The target was a thioredoxin family protein from Bdellovibrionales.

Target sequence: MADYKLVYFRGCPNYLPAEELLRSAGVKFESVCQDDLSNSDPLKNYSSPTLLINNKIVFGSEAVGGGCSMPLPSKEELLKILET

Starting nanobody, numbered sequentially along the chain: QVQLQESGGGLVEAGGSLRLSCLGSGLISDRQKVGWFRQAPGKEREFVASINFYLDRTNYADSVKGRFTISRDNAKNTVYLQMSSLKPEDTAVYYCAGKELYEPYVWGQGTQVTVSS

Modelled complex:
């Protein structure tokens, strides 16, 4: 079964906009807060927010020292990625 | 390596119906898309129908809208193409294909559909 994760850290101002983007586009997801994970969890290696489907990045990044400043895609851009 | 196997092709009279099946070696519903394509002799392979599992949406080529229905049965790990009101122009080898995000399609071997007038 496909695995849909929206990974974030607590307090990221782009988390709620990302959640709303996914809801408006009809994209399934489970939110995963990085602060609740063990330090060894591979999900801690992503910027906030990052959408993963089956461990592939749809938006976001594998960021070292990255914050919560990455712009989100538009709804149209997100749908184009998932349609392609 | 995921493999796809089509079945259900055959000879049918114009106006008739057939159901094609596509069975995968791995879970079909874990993919981004699974779809049907067809190739008539002397023509390029063309899109027929698809399910996008990320968006829960189906798409159809204009030439088959209202006559063909793509569906899935997750318990049987199978995608179907229900073909109705068949025309001689639908005669082709039908291929099932699936893809992951950012990857090219993986193709089945094809099943012949022949529609007699």
């Amino acid at each position: 079964m496909a695995d849909y994760k929206l990974v974030y850290f607590r307090g990221c101002p782009n988390y709620l906009p990302a959640e709303e983007l996914l809801r408006s586009a009809g994209v399934k997801f489970e939110s995963v807060c990085q602060d609740d994970l063990s330090n060894s969890d591979p999900l801690k290696n992503y910027s906030s927010p990052t959408l993963l489907i089956n461990n592939k990045i749809v938006f976001g990044s594998e960021a070292v020292g990255g914050g919560c400043s990455m712009p989100l895609p538009s709804k149209e851009e997100l749908l184009k990625i998932l349609e392609t | 390596q995921v493999q796809l196997q089509e079945s259900g092709g055959g000879l049918v009279e114009a106006g008739g119906s057939l159901r094609l099946s596509c069975l995968g070696s791995g879970l079909i519903s874990d993919r981004q898309k699974v779809g049907w394509f067809r190739q008539a002799p002397g023509k390029e392979r063309e899109f027929v129908a698809s399910i996008n599992f990320y968006l829960d949406r189906t798409n159809y080529a204009d030439s088959v809208k209202g006559r063909f229905t793509i569906s899935r049965d997750n318990a049987k790990n199978t995608v179907y193409l229900q073909m109705s009101s068949l025309k001689p122009e639908d005669t082709a080898v039908y291929y099932c294909a699936g893809k992951e995000l950012y990857e090219p399609y993986v193709w089945g071997q094809g099943t012949q559909v022949t529609v007699s007038s």

All structures and outcomes described here were computed, and none was measured experimentally.

The first variant carried Y54D in the binder's CDR2, where the tyrosine had packed against target Y4, I53 and L82. Predicted affinity was far lower than for the starting design. No reliable binding pose emerged, probably because a short, charged aspartate cannot cover a largely nonpolar patch as an aromatic ring does.

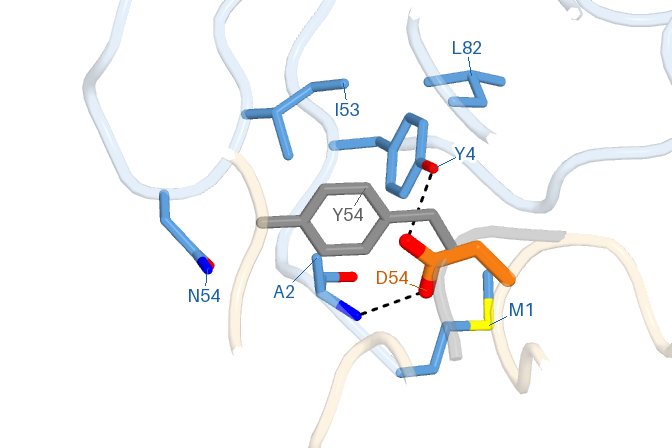
Y54D beside target Y4, I53 and L82, with the old side chain in gray, the new one in orange and target residues in blue. Dashes in these pictures mark polar contacts in a single prediction; some don't hold up in repeat predictions, and the text doesn't count them.

S29T/L101M changed a CDR1 serine that grazed target A2 and a CDR3 leucine that packed on target K56 and hydrogen-bonded to it through the backbone. The modelled interface deteriorated. T29 made no lasting contact, and M101 lay against target V58 and I81 instead of K56. The new packing may not have compensated for losing K56, though either replacement could have been responsible.

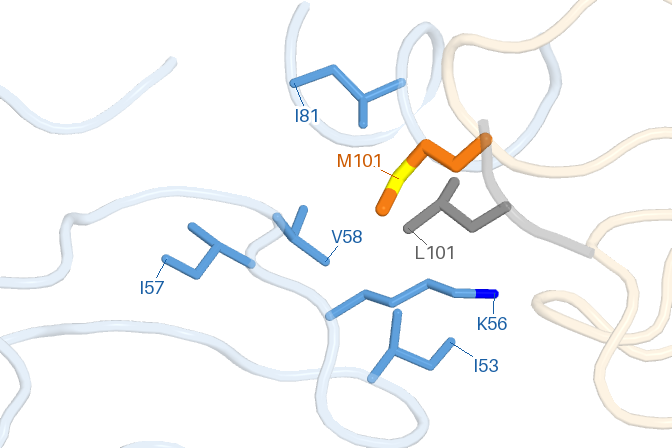
L101M with target K56, V58 and I81.

F53L replaced a CDR2 phenylalanine whose backbone hydrogen-bonded to target Y4. Predicted affinity was lower. L53 only brushed target A2, although binder D56 gained packing on target M1 and binder E100 a salt bridge to target K56. Since the lost bond came from the main chain, the ring may have helped by shaping the loop.

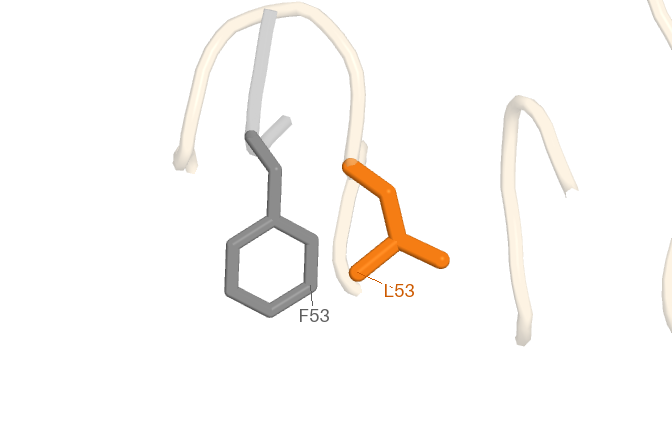
F53L, with no target residue near enough to be drawn.

Y54P/L101F altered both the tyrosine on target Y4, I53 and L82 and the leucine on target K56. The modelled interface deteriorated sharply, and the binder could not be placed with confidence. Proline removes the aromatic surface and constrains the backbone, a plausible cause, but the bulkier F101 may also have contributed.

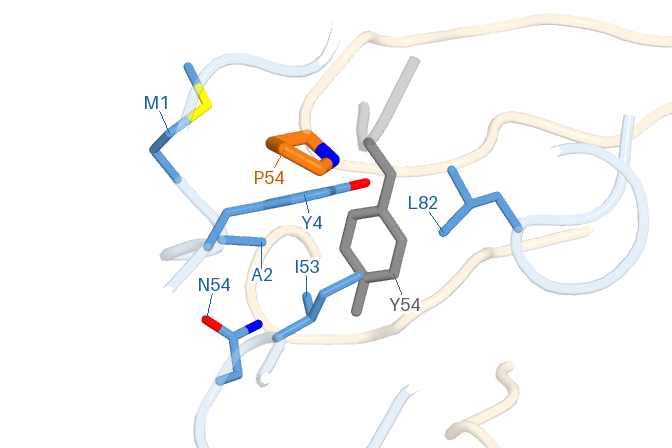
Y54P near target Y4, I53 and L82.

In CDR1, Q32M replaced a glutamine that hydrogen-bonded to the backbone of target L82. Predicted affinity was much lower, with no dependable pose. Methionine is similar in size but has no hydrogen-bond donor in its side chain, which suggested that this stretch of target backbone needed a polar partner.

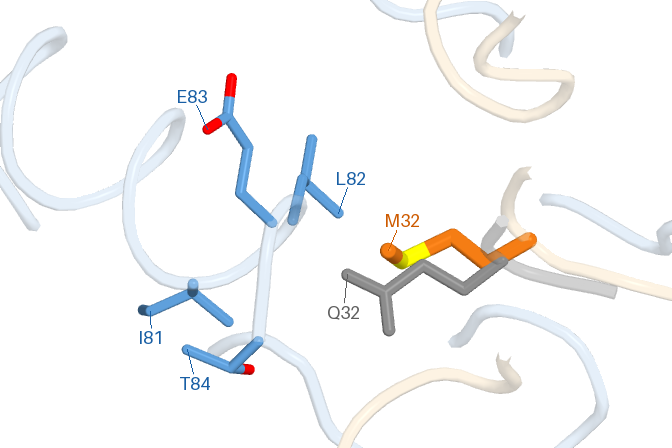
Q32M alongside target I81, L82, E83 and T84.

F53Y/L101S changed two residues with main-chain hydrogen bonds, the phenylalanine to target Y4 and the leucine to target K56, on which it also packed. The result was a far lower predicted affinity. The pose was uncertain. Serine offers little of leucine's packing surface, but its effect could not be separated from that of the added hydroxyl at 53.

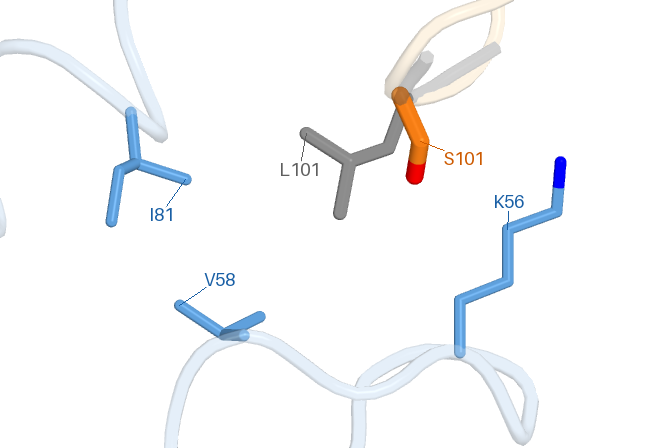
L101S, laid onto the earlier design's pose, with target K56, V58 and I81.

The next variant, S29P/D30T, replaced the serine at the edge of target A2 and a CDR1 aspartate whose backbone bonded to target N54. Against the starting design, still the running best, the modelled interface deteriorated. P29 had no persistent contact, and T30 only skimmed N54. Proline next to a β-branched residue may have restricted the loop, weakening the contact without supplying another.

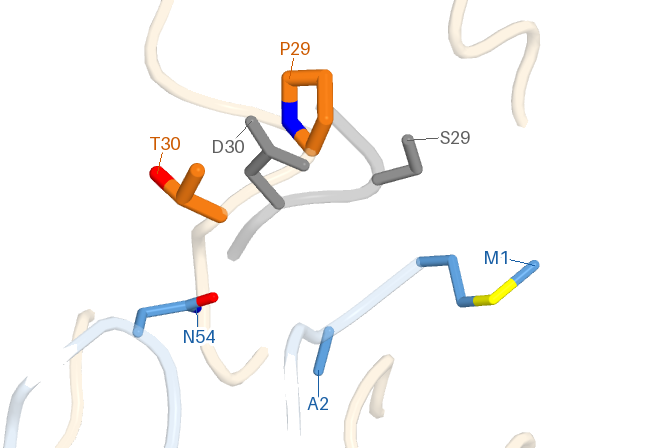
S29P/D30T near target M1, A2 and N54.

N52W put tryptophan in place of a CDR2 asparagine that hydrogen-bonded to the backbone of target L82. Predicted affinity fell steeply. No convincing pose was found, and the large indole probably could not fit where a compact amide had approached the target's main chain.

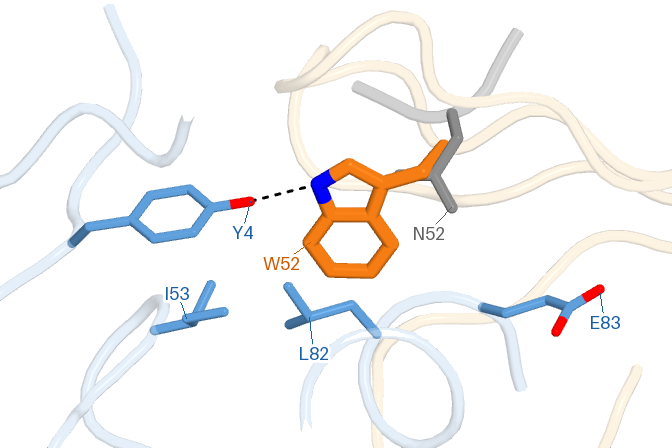
N52W among target Y4, I53, L82 and E83.

F53G/Y54V removed both neighbouring CDR2 rings, one from the residue backbone-bonded to target Y4, the other from the patch of target Y4, I53 and L82. The modelled interface deteriorated severely, leaving the binder's position unresolved. Glycine may have loosened the loop, and valine, although hydrophobic, may have been too short to span the patch.

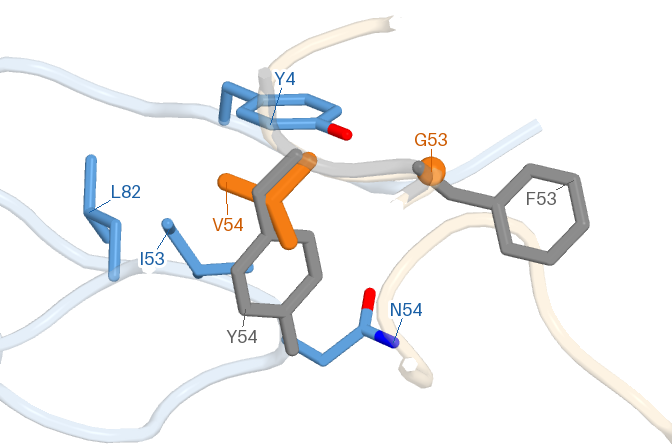
F53G/Y54V with target Y4, I53, N54 and L82.

Further along CDR2, L55I/D56S changed a leucine resting on target L82 and E83 and an aspartate salt-bridged to target K28. Predicted affinity was lower. I55 kept both contacts and added target L79, and binder Y102 gained packing on target K56, but S56 made no stable contact. Losing the charge pair may have outweighed these gains, though it was not tested alone.

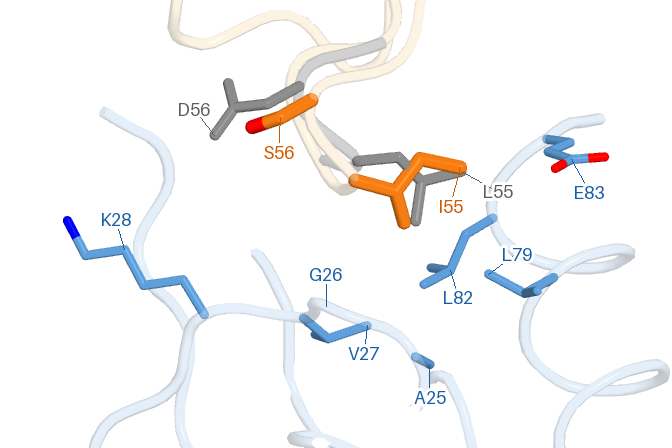
L55I/D56S with target K28, L79, L82 and E83.

Y54Q/Y102F replaced the tyrosine on target Y4, I53 and L82, along with a CDR3 tyrosine that bonded to the backbone of target I57 and packed on I81. Predicted affinity was again far lower, and no pose could be trusted. Phenylalanine lacks the hydroxyl for hydrogen bonding, but the result also matched every earlier loss of the ring at binder position 54.

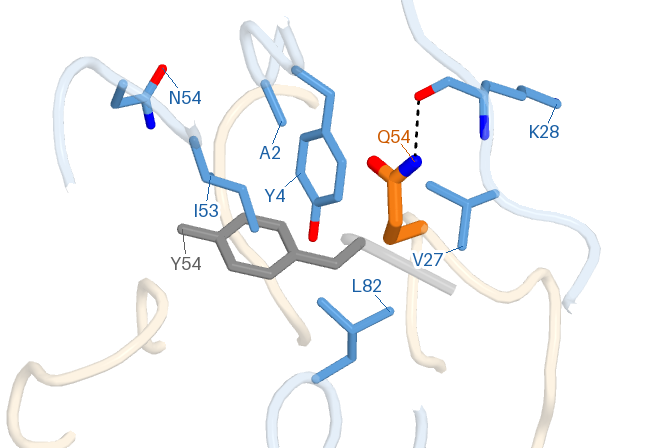
Y54Q near target Y4, I53 and L82.

D30W/R31L changed the aspartate backbone-bonded to target N54 and an adjacent arginine with no steady target contact. The modelled interface improved, and this variant became the running best. W30 packed on N54, L31 stayed off the target, and binder E100 gained a salt bridge to target K56. A larger nonpolar side chain may have suited N54, although removing the arginine could also have mattered.

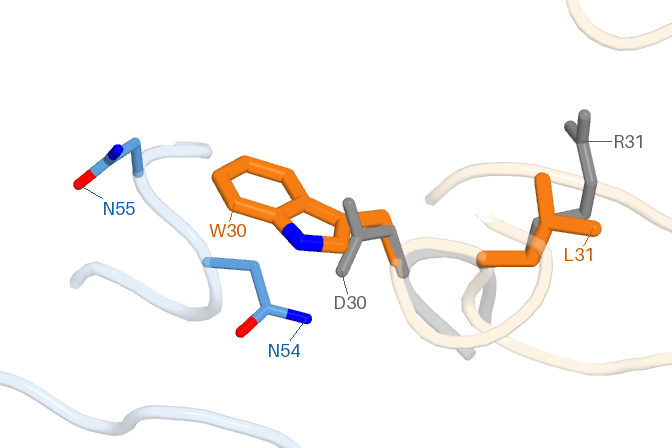
D30W/R31L with target N54 and N55, the old binder laid onto the new pose.

On this background, Q32H replaced the glutamine, which now bonded to the backbones of target I81 and L82. Predicted affinity was higher, so H32 was carried forward. The histidine kept the L82 bond and packed on target T84. Unlike methionine, it can donate a hydrogen bond, and its ring probably added useful surface against the end of the target chain.

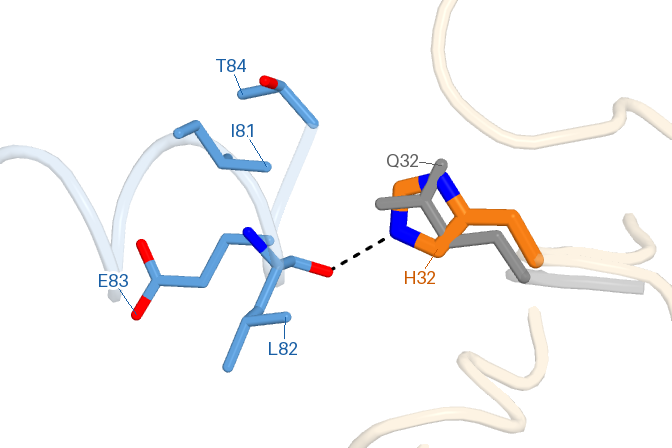
Q32H alongside target I81, L82, E83 and T84.

W30L/Y102R exchanged the tryptophan on target N54 and the tyrosine that, in the running best, bonded to the backbone of target V58 and packed on I81. The modelled interface improved, and both replacements were kept. L30 still packed on N54, while R102 hydrogen-bonded to the backbones of target I57 and V58. Arginine's reach and multiple donors plausibly suit exposed carbonyls along a strand, but the gain belonged to the pair.

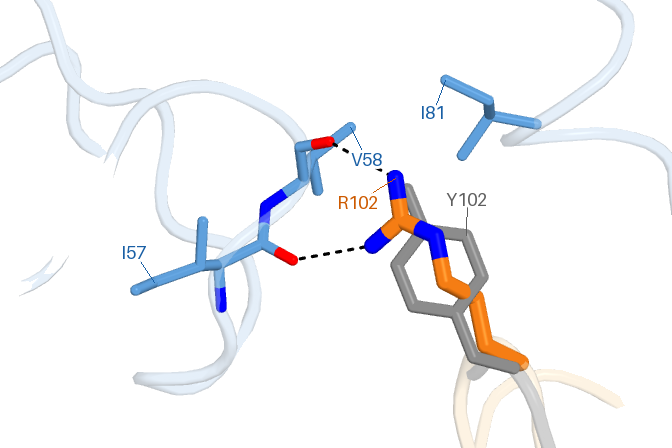
Y102R with target I57, V58 and I81.

K33H/L101E replaced a CDR1 lysine bonded to the backbone of target E83 and the leucine now packed on target K56 and V58. Relative to the running best, predicted affinity was much lower. H33 retained the E83 bond, but E101 only grazed target I57, V58 and I81. Binder E100 lost its packing on K56 and R102 its bond to V58, while binder N52 gained a bond to the E83 backbone and Y54 packing on L82. A carboxylate beside nonpolar residues may have unsettled CDR3, though H33 could have shared in the loss.

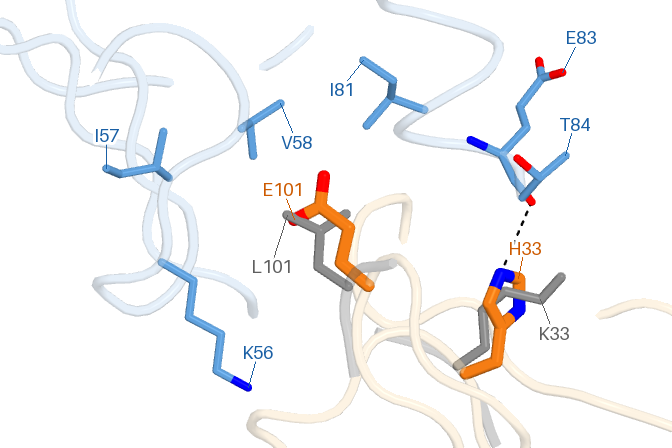
K33H/L101E with target K56, I57, V58, I81, E83 and T84.

S29W/R57N changed a serine in faint contact with target N54 and a CDR2 arginine salt-bridged to target E83. Predicted affinity was essentially unchanged, and the running best stood. W29 remained marginal to N54, and N57 had no consistent contact. The contacts did not explain why losing the salt bridge cost so little.

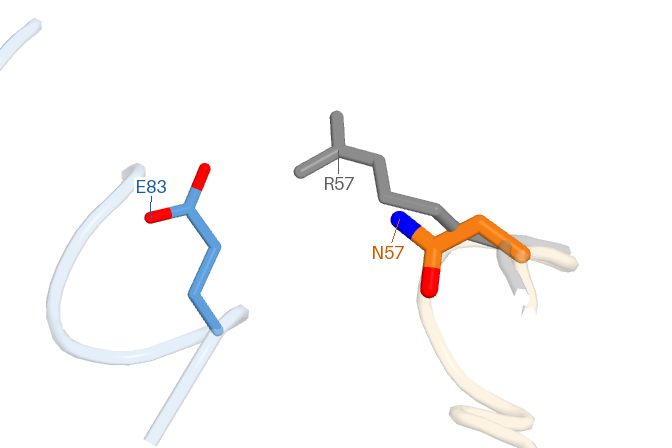
R57N beside target E83.

The best design overall carried D30L/R31L/Q32H/Y102R, with a confidently modelled interface and a far higher predicted affinity than the starting nanobody.

Final sequence: QVQLQESGGGLVEAGGSLRLSCLGSGLISLLHKVGWFRQAPGKEREFVASINFYLDRTNYADSVKGRFTISRDNAKNTVYLQMSSLKPEDTAVYYCAGKELREPYVWGQGTQVTVSS

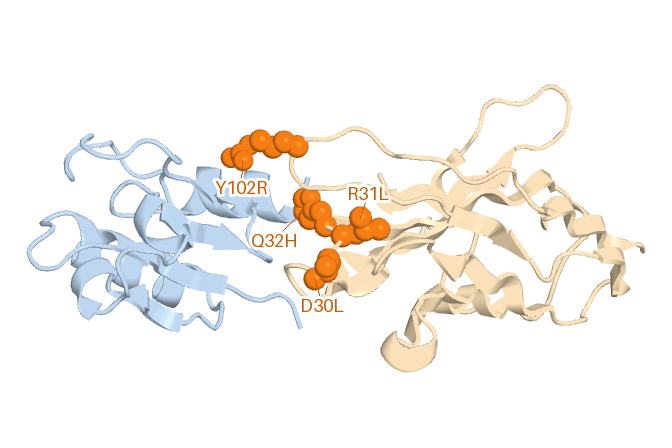
The whole final complex, with the target in pale blue, the binder in pale orange and the side chains that differ from the start as orange spheres.

The predictions favored a binder that hydrogen-bonded to exposed target backbone and packed beside it. At the target's C-terminal end, L82 was met by binder H32 and the compact N52, E83 by K33, and T84 by K99, all side chains able to donate hydrogen bonds. Along the target's K56–V58 strand, the favored arrangement was an acidic E100 against the lysine, a nonpolar L101 on K56 and V58, and a long donor, R102, reaching the main chain. Elsewhere, the predictions favored aromatic F53 and Y54, the latter at target Y4 and I53, and nonpolar packing from binder position 30 on target N54 and from L55 on target L82 and E83.

The clearest things to avoid, each tested alone, were aspartate at binder position 54, methionine at 32, tryptophan at 52 and, less severely, leucine at 53. Every variant that replaced Y54 or L101, and the one that replaced D56, also had lower predicted affinity, although the evidence for L101 and D56 came only from paired replacements.